Biochemist: The target is a phosphoesterase from Planctomycetaceae, with this sequence: MRIGIVSDTHGNKSTTAVAVELLRQHKIERLLHCGDVCGSGIVRMLAEWPTHYVAGNCDDLDLLEQTVLETGQKWHGLRGEIELAGRRICLLHSHVTGALPDAIASGEFDLVCYGHTHRYEKRTEGQTLVLNPGALHRATRHSFAVVDLETMAAEHHFLP

The starting design is a 94-residue minibinder: RTLFDRLVDEFYADDPNVDLQELIQMLLAILQVRINALAEKHGAEKYREPLDRVNNVLAKAQAAVAEGASEDEISSRFRQTLAEYERFDRVVHQ

Modelled complex:
Amino acid sequence: MRIGIVSDTHGNKSTTAVAVELLRQHKIERLLHCGDVCGSGIVRMLAEWPTHYVAGNCDDLDLLEQTVLETGQKWHGLRGEIELAGRRICLLHSHVTGALPDAIASGEFDLVCYGHTHRYEKRTEGQTLVLNPGALHRATRHSFAVVDLETMAAEHHFLP
Amino acid sequence: RTLFDRLVDEFYADDPNVDLQELIQMLLAILQVRINALAEKHGAEKYREPLDRVNNVLAKAQAAVAEGASEDEISSRFRQTLAEYERFDRVVHQ
Repeated sequence: MRIGIVSDTHGNKSTTAVAVELLRQHKIERLLHCGDVCGSGIVRMLAEWPTHYVAGNCDDLDLLEQTVLETGQKWHGLRGEIELAGRRICLLHSHVTGALPDAIASGEFDLVCYGHTHRYEKRTEGQTLVLNPGALHRATRHSFAVVDLETMAAEHHFLP
Repeated sequence: RTLFDRLVDEFYADDPNVDLQELIQMLLAILQVRINALAEKHGAEKYREPLDRVNNVLAKAQAAVAEGASEDEISSRFRQTLAEYERFDRVVHQ
């Protein structure tokens, strides 16, 4: 199973549309959004894939939850614990103090996906892959990530 | 219905405040992504001349947008780029 990971769209339809085109070409099956969605239009643009959402610090929580559920997508509040293709995944924005370090230190996850910093990152802590896809708004280069859950190979892709 | 028409309808059909420069910049970026994908799939070296032609038109359109050219100019250059993209797409599928 190939998954796409995006974060920090902040309502930017222009960069998100370009990311959608690239994600289509990578033939992803499912999408994770690490928070700071900041607009129902973003949820609708990503709805061609089954998409998992967490809230970021800029999100209108009630409106985002309502939009996610109305589009048939998956709402996880502040932290998602997701099983896909036999892999355990933690999804969070990381704006809550201690949330990211605690998820990593638990050792319970094969993948921890986070956002908030607008900085792409890929590193390994013990058996856990720690991944920030980068941001689709207010970054030096806008990016997303693709992960092959069979191999745990992860790659960042940058918008042109 | 073209890819362009679908993307405009998808993102901007109900948005009366769309900046034309922002829209054209987005559409040119999407065309760039598609040109690169076609070149990778079909072999860039085999199609060097038509690929160079569409990339040259694309680059000029992107420069015009970045330099703040008039709406008439950026629209005209975008239409040229779309036409060359469609030509390239046909060439690689012959």

Where does it sit?

Structural biologist: On a mostly helical site, where the target's nonpolar Ala17, Val18, Leu22, Met45 and Pro160 lie among Lys13, Ser14, Glu21, Arg24 and Arg44. The binder faces it with helices 1 and 2. All structures and binding effects here are computed predictions, not measurements.

Biochemist: With that design as the parent, what does D72A do?

Structural biologist: It is predicted to be harmless, with no real gain, so the parent stays. Neither aspartate nor alanine at this helix 4 position keeps contact with the target.

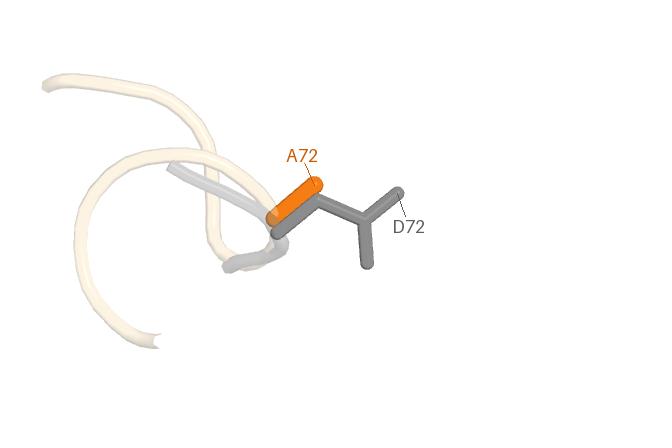
D72A, with no target residue near enough to draw; close-ups show old side chains in gray, new ones in orange and target residues in blue. The close-ups each come from a single predicted structure, whose polar contacts are dashed; some don't hold up in repeat predictions, and the text doesn't count them.

Biochemist: And L7F, in helix 1?

Structural biologist: The modelled interaction gets weaker. Neither side chain touches the target consistently, so the contacts don't explain why.

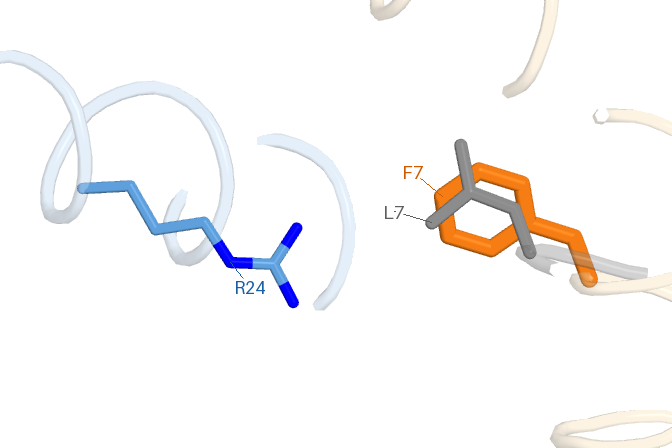
L7F beside the target's Arg24.

Biochemist: What about E10Q, V33P and R34A together?

Structural biologist: They are predicted to destabilize the complex greatly, leaving no reliable pose. In the parent, Glu10 and Arg34 form salt bridges to the target's Arg24 and Glu21 respectively, while Val33 rests against its Glu21, Leu22 and Pro160. Both charges go, and proline may distort helix 2, but the effects can't be separated.

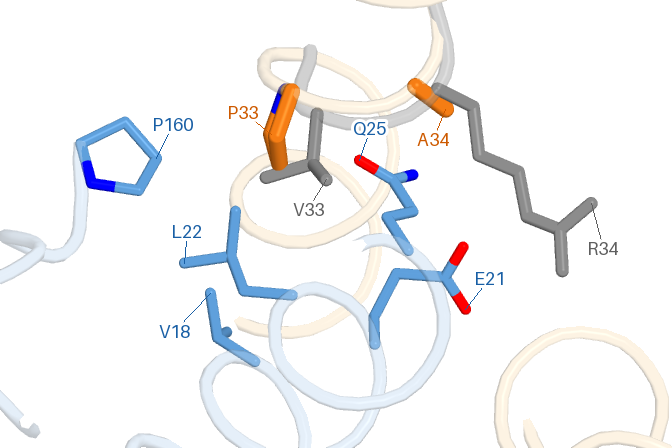
V33P and R34A laid onto the parent's pose, near target Val18, Glu21, Leu22 and Pro160.

Biochemist: How do E22F, I30F and R34F fare?

Structural biologist: That mutant is computed to be highly unfavorable and can't be placed with confidence. Helix 2 gives up Glu22's hydrogen bond to target Ser14, Arg34's salt bridge, and Ile30's fit against target Ala17, Val18 and Glu21. Three rings may be too bulky and nonpolar here.

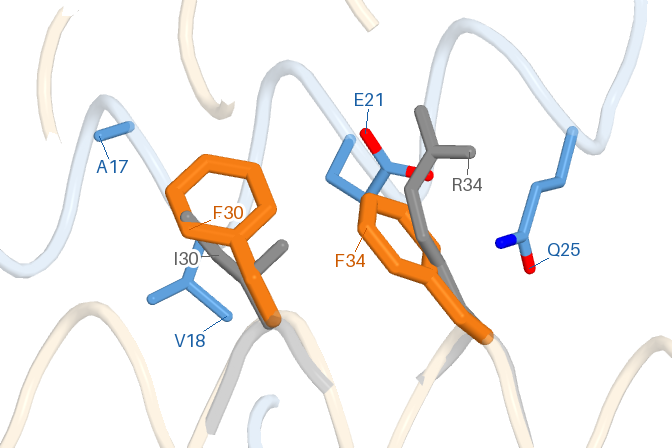
I30F and R34F laid onto the parent's pose, near target Ala17, Val18, Glu21 and Gln25.

Biochemist: And E10S, F11H and E22H?

Structural biologist: The modelled interaction gets much weaker, and the binder's position becomes uncertain. The parent's Phe11 lies against target Ala17 and Met45, which probably suit polar histidine less well. The glutamates that reach target Arg24 and Ser14 also disappear, so no single change takes the blame.

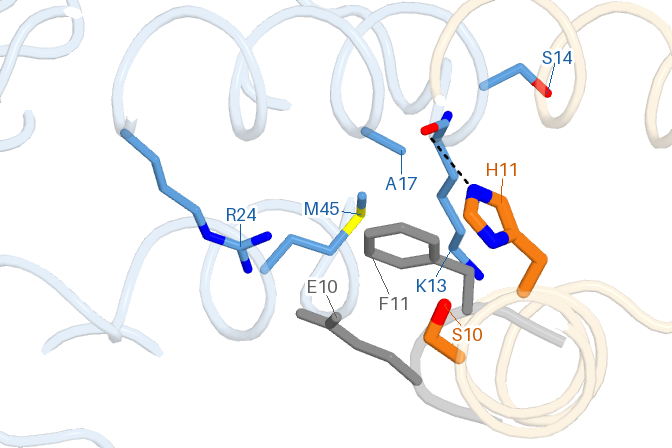
F11H and E10S with target Lys13, Ser14, Ala17, Arg24 and Met45.

Biochemist: What happens with L7P, E10D and F11L?

Structural biologist: The combination is predicted to be harmful. The shorter Asp10 loses its link to target Arg24, Leu11 meets target Lys13 instead of Ala17 and Met45, and Pro7 only grazes the surface. Binder Asp5 picks up Arg24 but approaches the target's like-charged Glu21, and binder Tyr12 loses its hydrogen bond to Ser14. Proline may be unsettling helix 1.

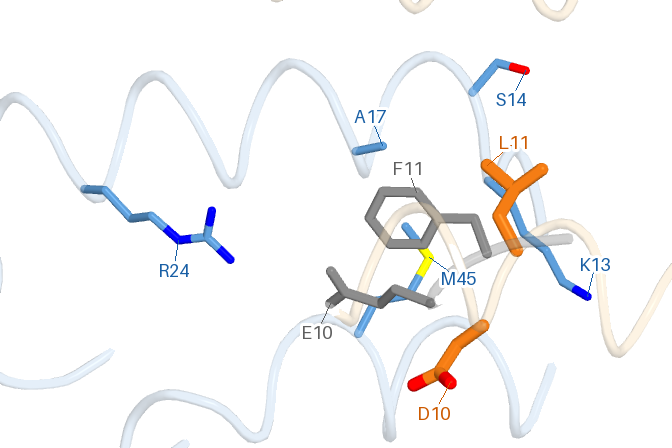
F11L and E10D with target Lys13, Ser14, Ala17, Arg24 and Met45.

Biochemist: What about A29T, in helix 2?

Structural biologist: It is computed to be favorable, and this mutant becomes the parent. Alanine touches only target Val18, whereas the larger threonine also reaches Pro160. In helix 1, Phe11 leaves target Ala17, and Glu10 moves away from target Arg24 and the like-charged Glu48. It now forms salt bridges to target Lys13 and Arg44, plus a backbone hydrogen bond with Lys13. Both the added packing and the new charge pairing could contribute.

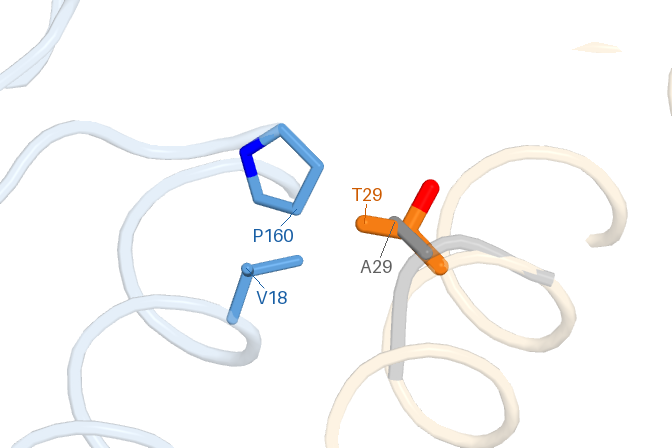
A29T with the target's Val18 and Pro160.

Biochemist: What does E10L do to this parent?

Structural biologist: It is predicted to destabilize the complex. Leucine can't pair with the target's Lys13 and Arg44, and finds no lasting partner. The pose shifts, bringing binder Leu3 onto target Val20 and Met45, while binder Phe11 and Asp14 lose their hold on Lys13. Glutamate seems to keep helix 1 in place.

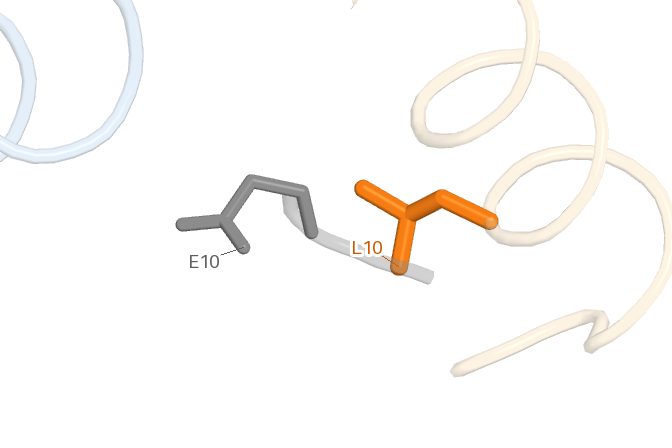
E10L, with the parent laid onto the new pose and no target residue near enough to draw.

Biochemist: And D14Y, T29I and A37N?

Structural biologist: Together they are predicted to be very harmful, with no dependable binding arrangement. The parent's loop residue Asp14 pairs with target Lys13 and Arg44, and tyrosine removes that charge. The other changes alter side chains resting on target Val18, Pro160 and Gln25, so the cause may be shared.

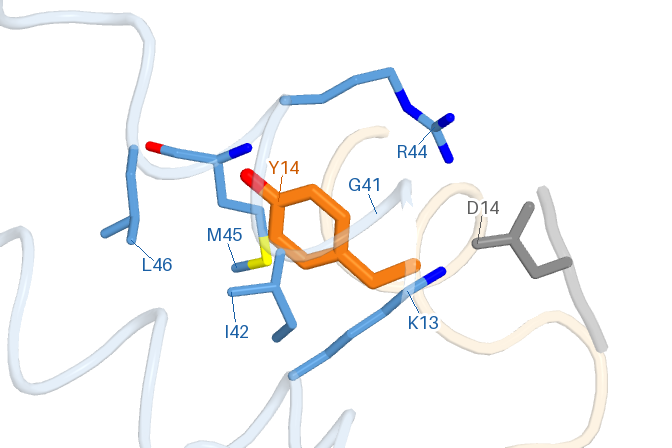
D14Y laid onto the parent's pose, near target Lys13, Gly41, Arg44 and Met45.

Biochemist: How about D5E, P16D and V33I?

Structural biologist: The modelled interaction gets stronger, and all three pass into the new parent. Positions 5, in helix 1, and 16, in a loop, have no stable target contact before or after. Ile33 keeps target Glu21 and Leu22 but loses Pro160 and a backbone hydrogen bond with Gln25, which binder Ala37 also leaves. These contacts don't account for the gain, and no one change can claim it.

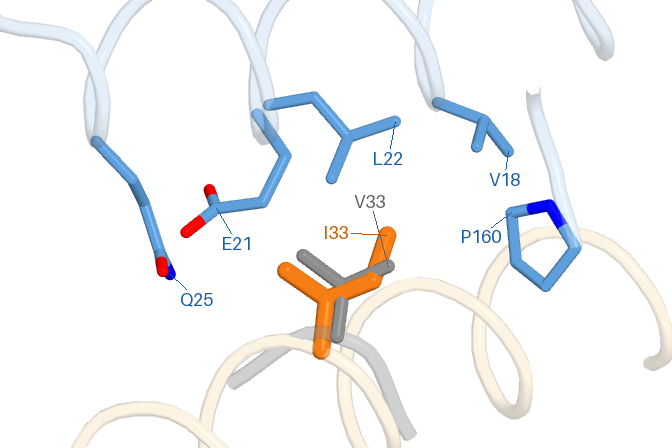
V33I with target Val18, Glu21, Leu22, Gln25 and Pro160.

Biochemist: And I33Y?

Structural biologist: That change is computed to be unfavorable. Tyrosine covers target Val18, Leu22 and Pro160 and makes a backbone hydrogen bond with Gln25, but leaves Glu21. Binder Glu22 loses its hydrogen bond to target Ser14, and Thr29 comes off Pro160. The ring may fit only by nudging the rest of helix 2.

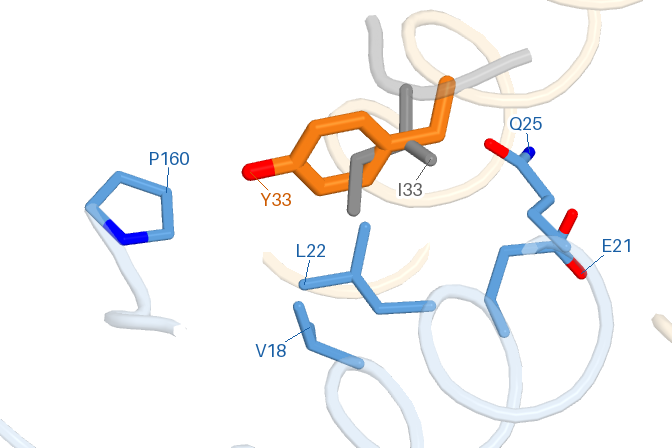
I33Y with target Val18, Glu21, Leu22, Gln25 and Pro160.

Biochemist: What about M26T, also in helix 2?

Structural biologist: It is predicted to stabilize the complex and joins the parent. Methionine lies against target Ser14 and Ala17. Threonine gives up Ala17 but stays on Ser14 and hydrogen-bonds to it. Matching a small polar side chain to that serine plausibly outweighs the lost packing, including binder Thr29's contact with target Pro160.

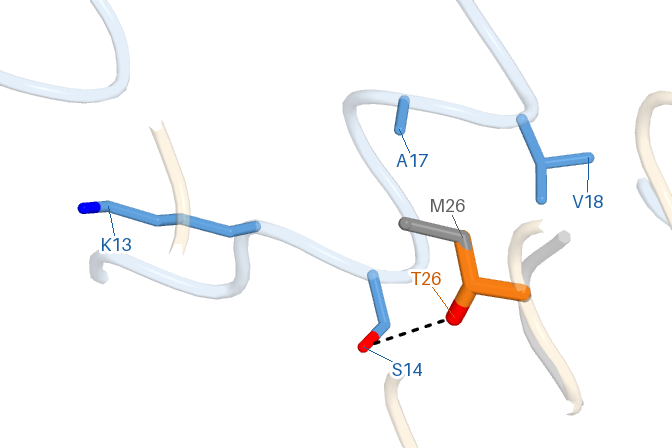
M26T with target Lys13, Ser14, Ala17 and Val18.

Biochemist: How does D14N fare?

Structural biologist: The modelled interaction gets weaker. Asparagine is similar in size but neutral, so salt bridges to target Lys13 and Arg44 give way to a light brush with Ser40 and Arg44. Binder Glu10 also loses its salt bridge to Lys13. Charge appears to be what counts here.

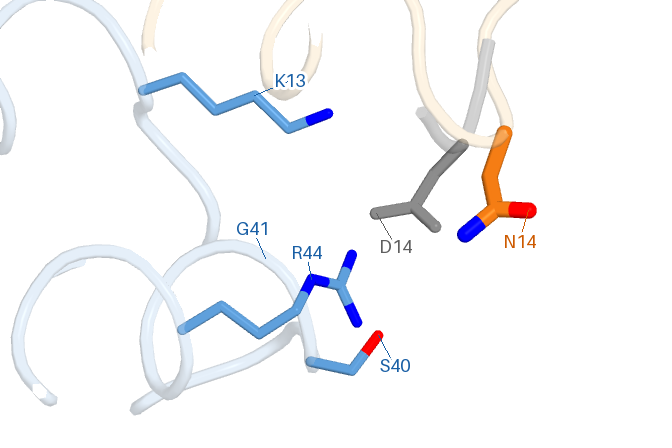
D14N with target Lys13, Ser40, Gly41 and Arg44.

Biochemist: And E10L on the current parent?

Structural biologist: Again it is predicted to be harmful. Glu10's links to target Lys13 and Arg44 vanish, along with its packing against Gly41 and Met45. The binder shifts, setting its Leu3 on target Ala17, Val20 and Met45, while its Phe11 leaves Lys13 and Ser14 and its Asp14 loses Arg44. The new nonpolar contacts apparently don't compensate.

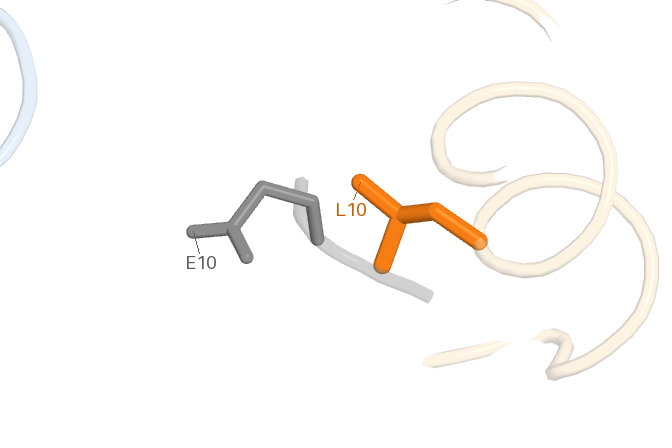
E10L, with the parent overlaid on the new pose and no target residue within drawing range.

Biochemist: What does K41E do?

Structural biologist: It is computed to be about neutral and isn't kept. This helix 2 position has no persistent target partner with either charge.

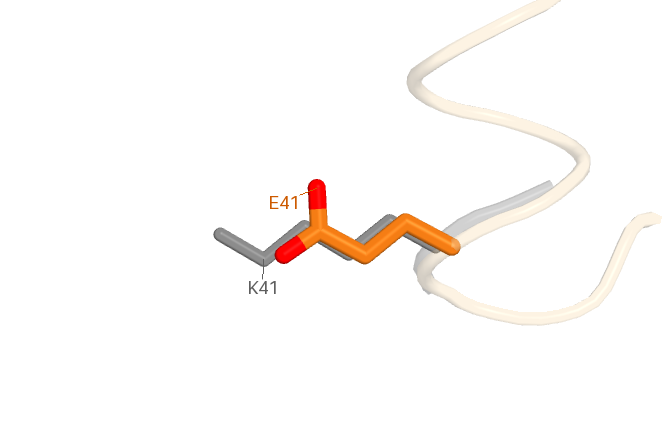
K41E, with no target residue near enough to draw.

Biochemist: And F11Y?

Structural biologist: It is predicted to destabilize the complex severely. Phenylalanine sits against target Lys13 and Ser14, whereas tyrosine lies on Ala17, Val20 and Met45 and hydrogen-bonds to Glu21 and Arg24. Binder Tyr12 gains a hydrogen bond to Ser14, but Glu10 abandons target Lys13 and Gly41 for Arg24, close to the like-charged Glu48. The added hydroxyl may draw helix 1 into a poorer arrangement.

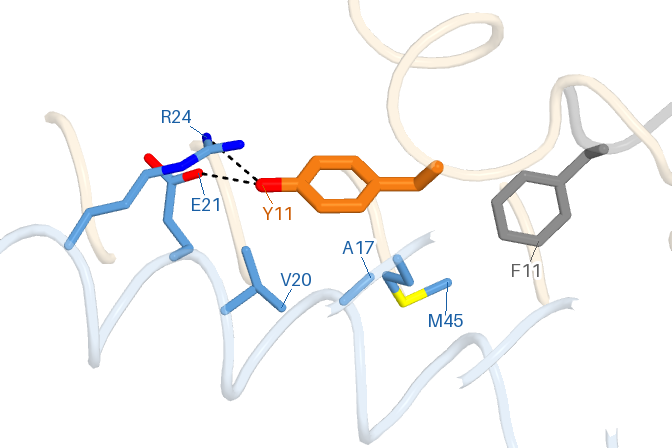
F11Y, with the parent laid onto the new pose, near target Ala17, Val20, Glu21, Arg24 and Met45.

Biochemist: Which design comes out best overall?

Structural biologist: The one carrying D5E, P16D, M26T, A29T and V33I. It is predicted to be far better than the start, with a confidently modelled interface. Its sequence is: RTLFERLVDEFYADDDNVDLQELIQTLLTILQIRINALAEKHGAEKYREPLDRVNNVLAKAQAAVAEGASEDEISSRFRQTLAEYERFDRVVHQ

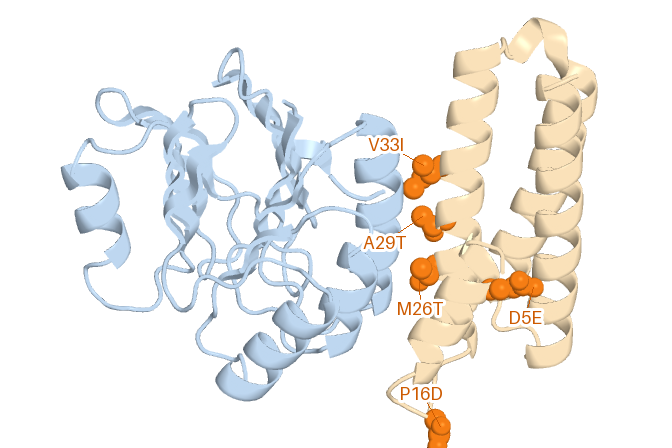
The final complex, with the target pale blue, the binder pale orange and side chains that differ from the start as orange spheres.

Biochemist: So what does this target want from a binder?

Structural biologist: The predictions favor acidic side chains at binder positions 10 and 14, facing the target's Lys13 and Arg44, with phenylalanine at 11 against Lys13 and Ser14. Along helix 2, they favor hydrogen-bonding partners for target Ser14, here Glu22 and Thr26. The binder's compact, branched Thr29, Ile30 and Ile33 then cover the patch formed by target Ala17, Val18 and Leu22, and its Arg34 pairs with Glu21. Positions 22, 30 and 34 change only in combinations, so their individual needs are less certain.

The predictions argue against neutralizing 10 or 14, tyrosine at 11 or 33, phenylalanine at 7 and, more tentatively, proline in the contacting helices. A side chain that gains contacts of its own can still weaken the modelled complex when other residues lose theirs.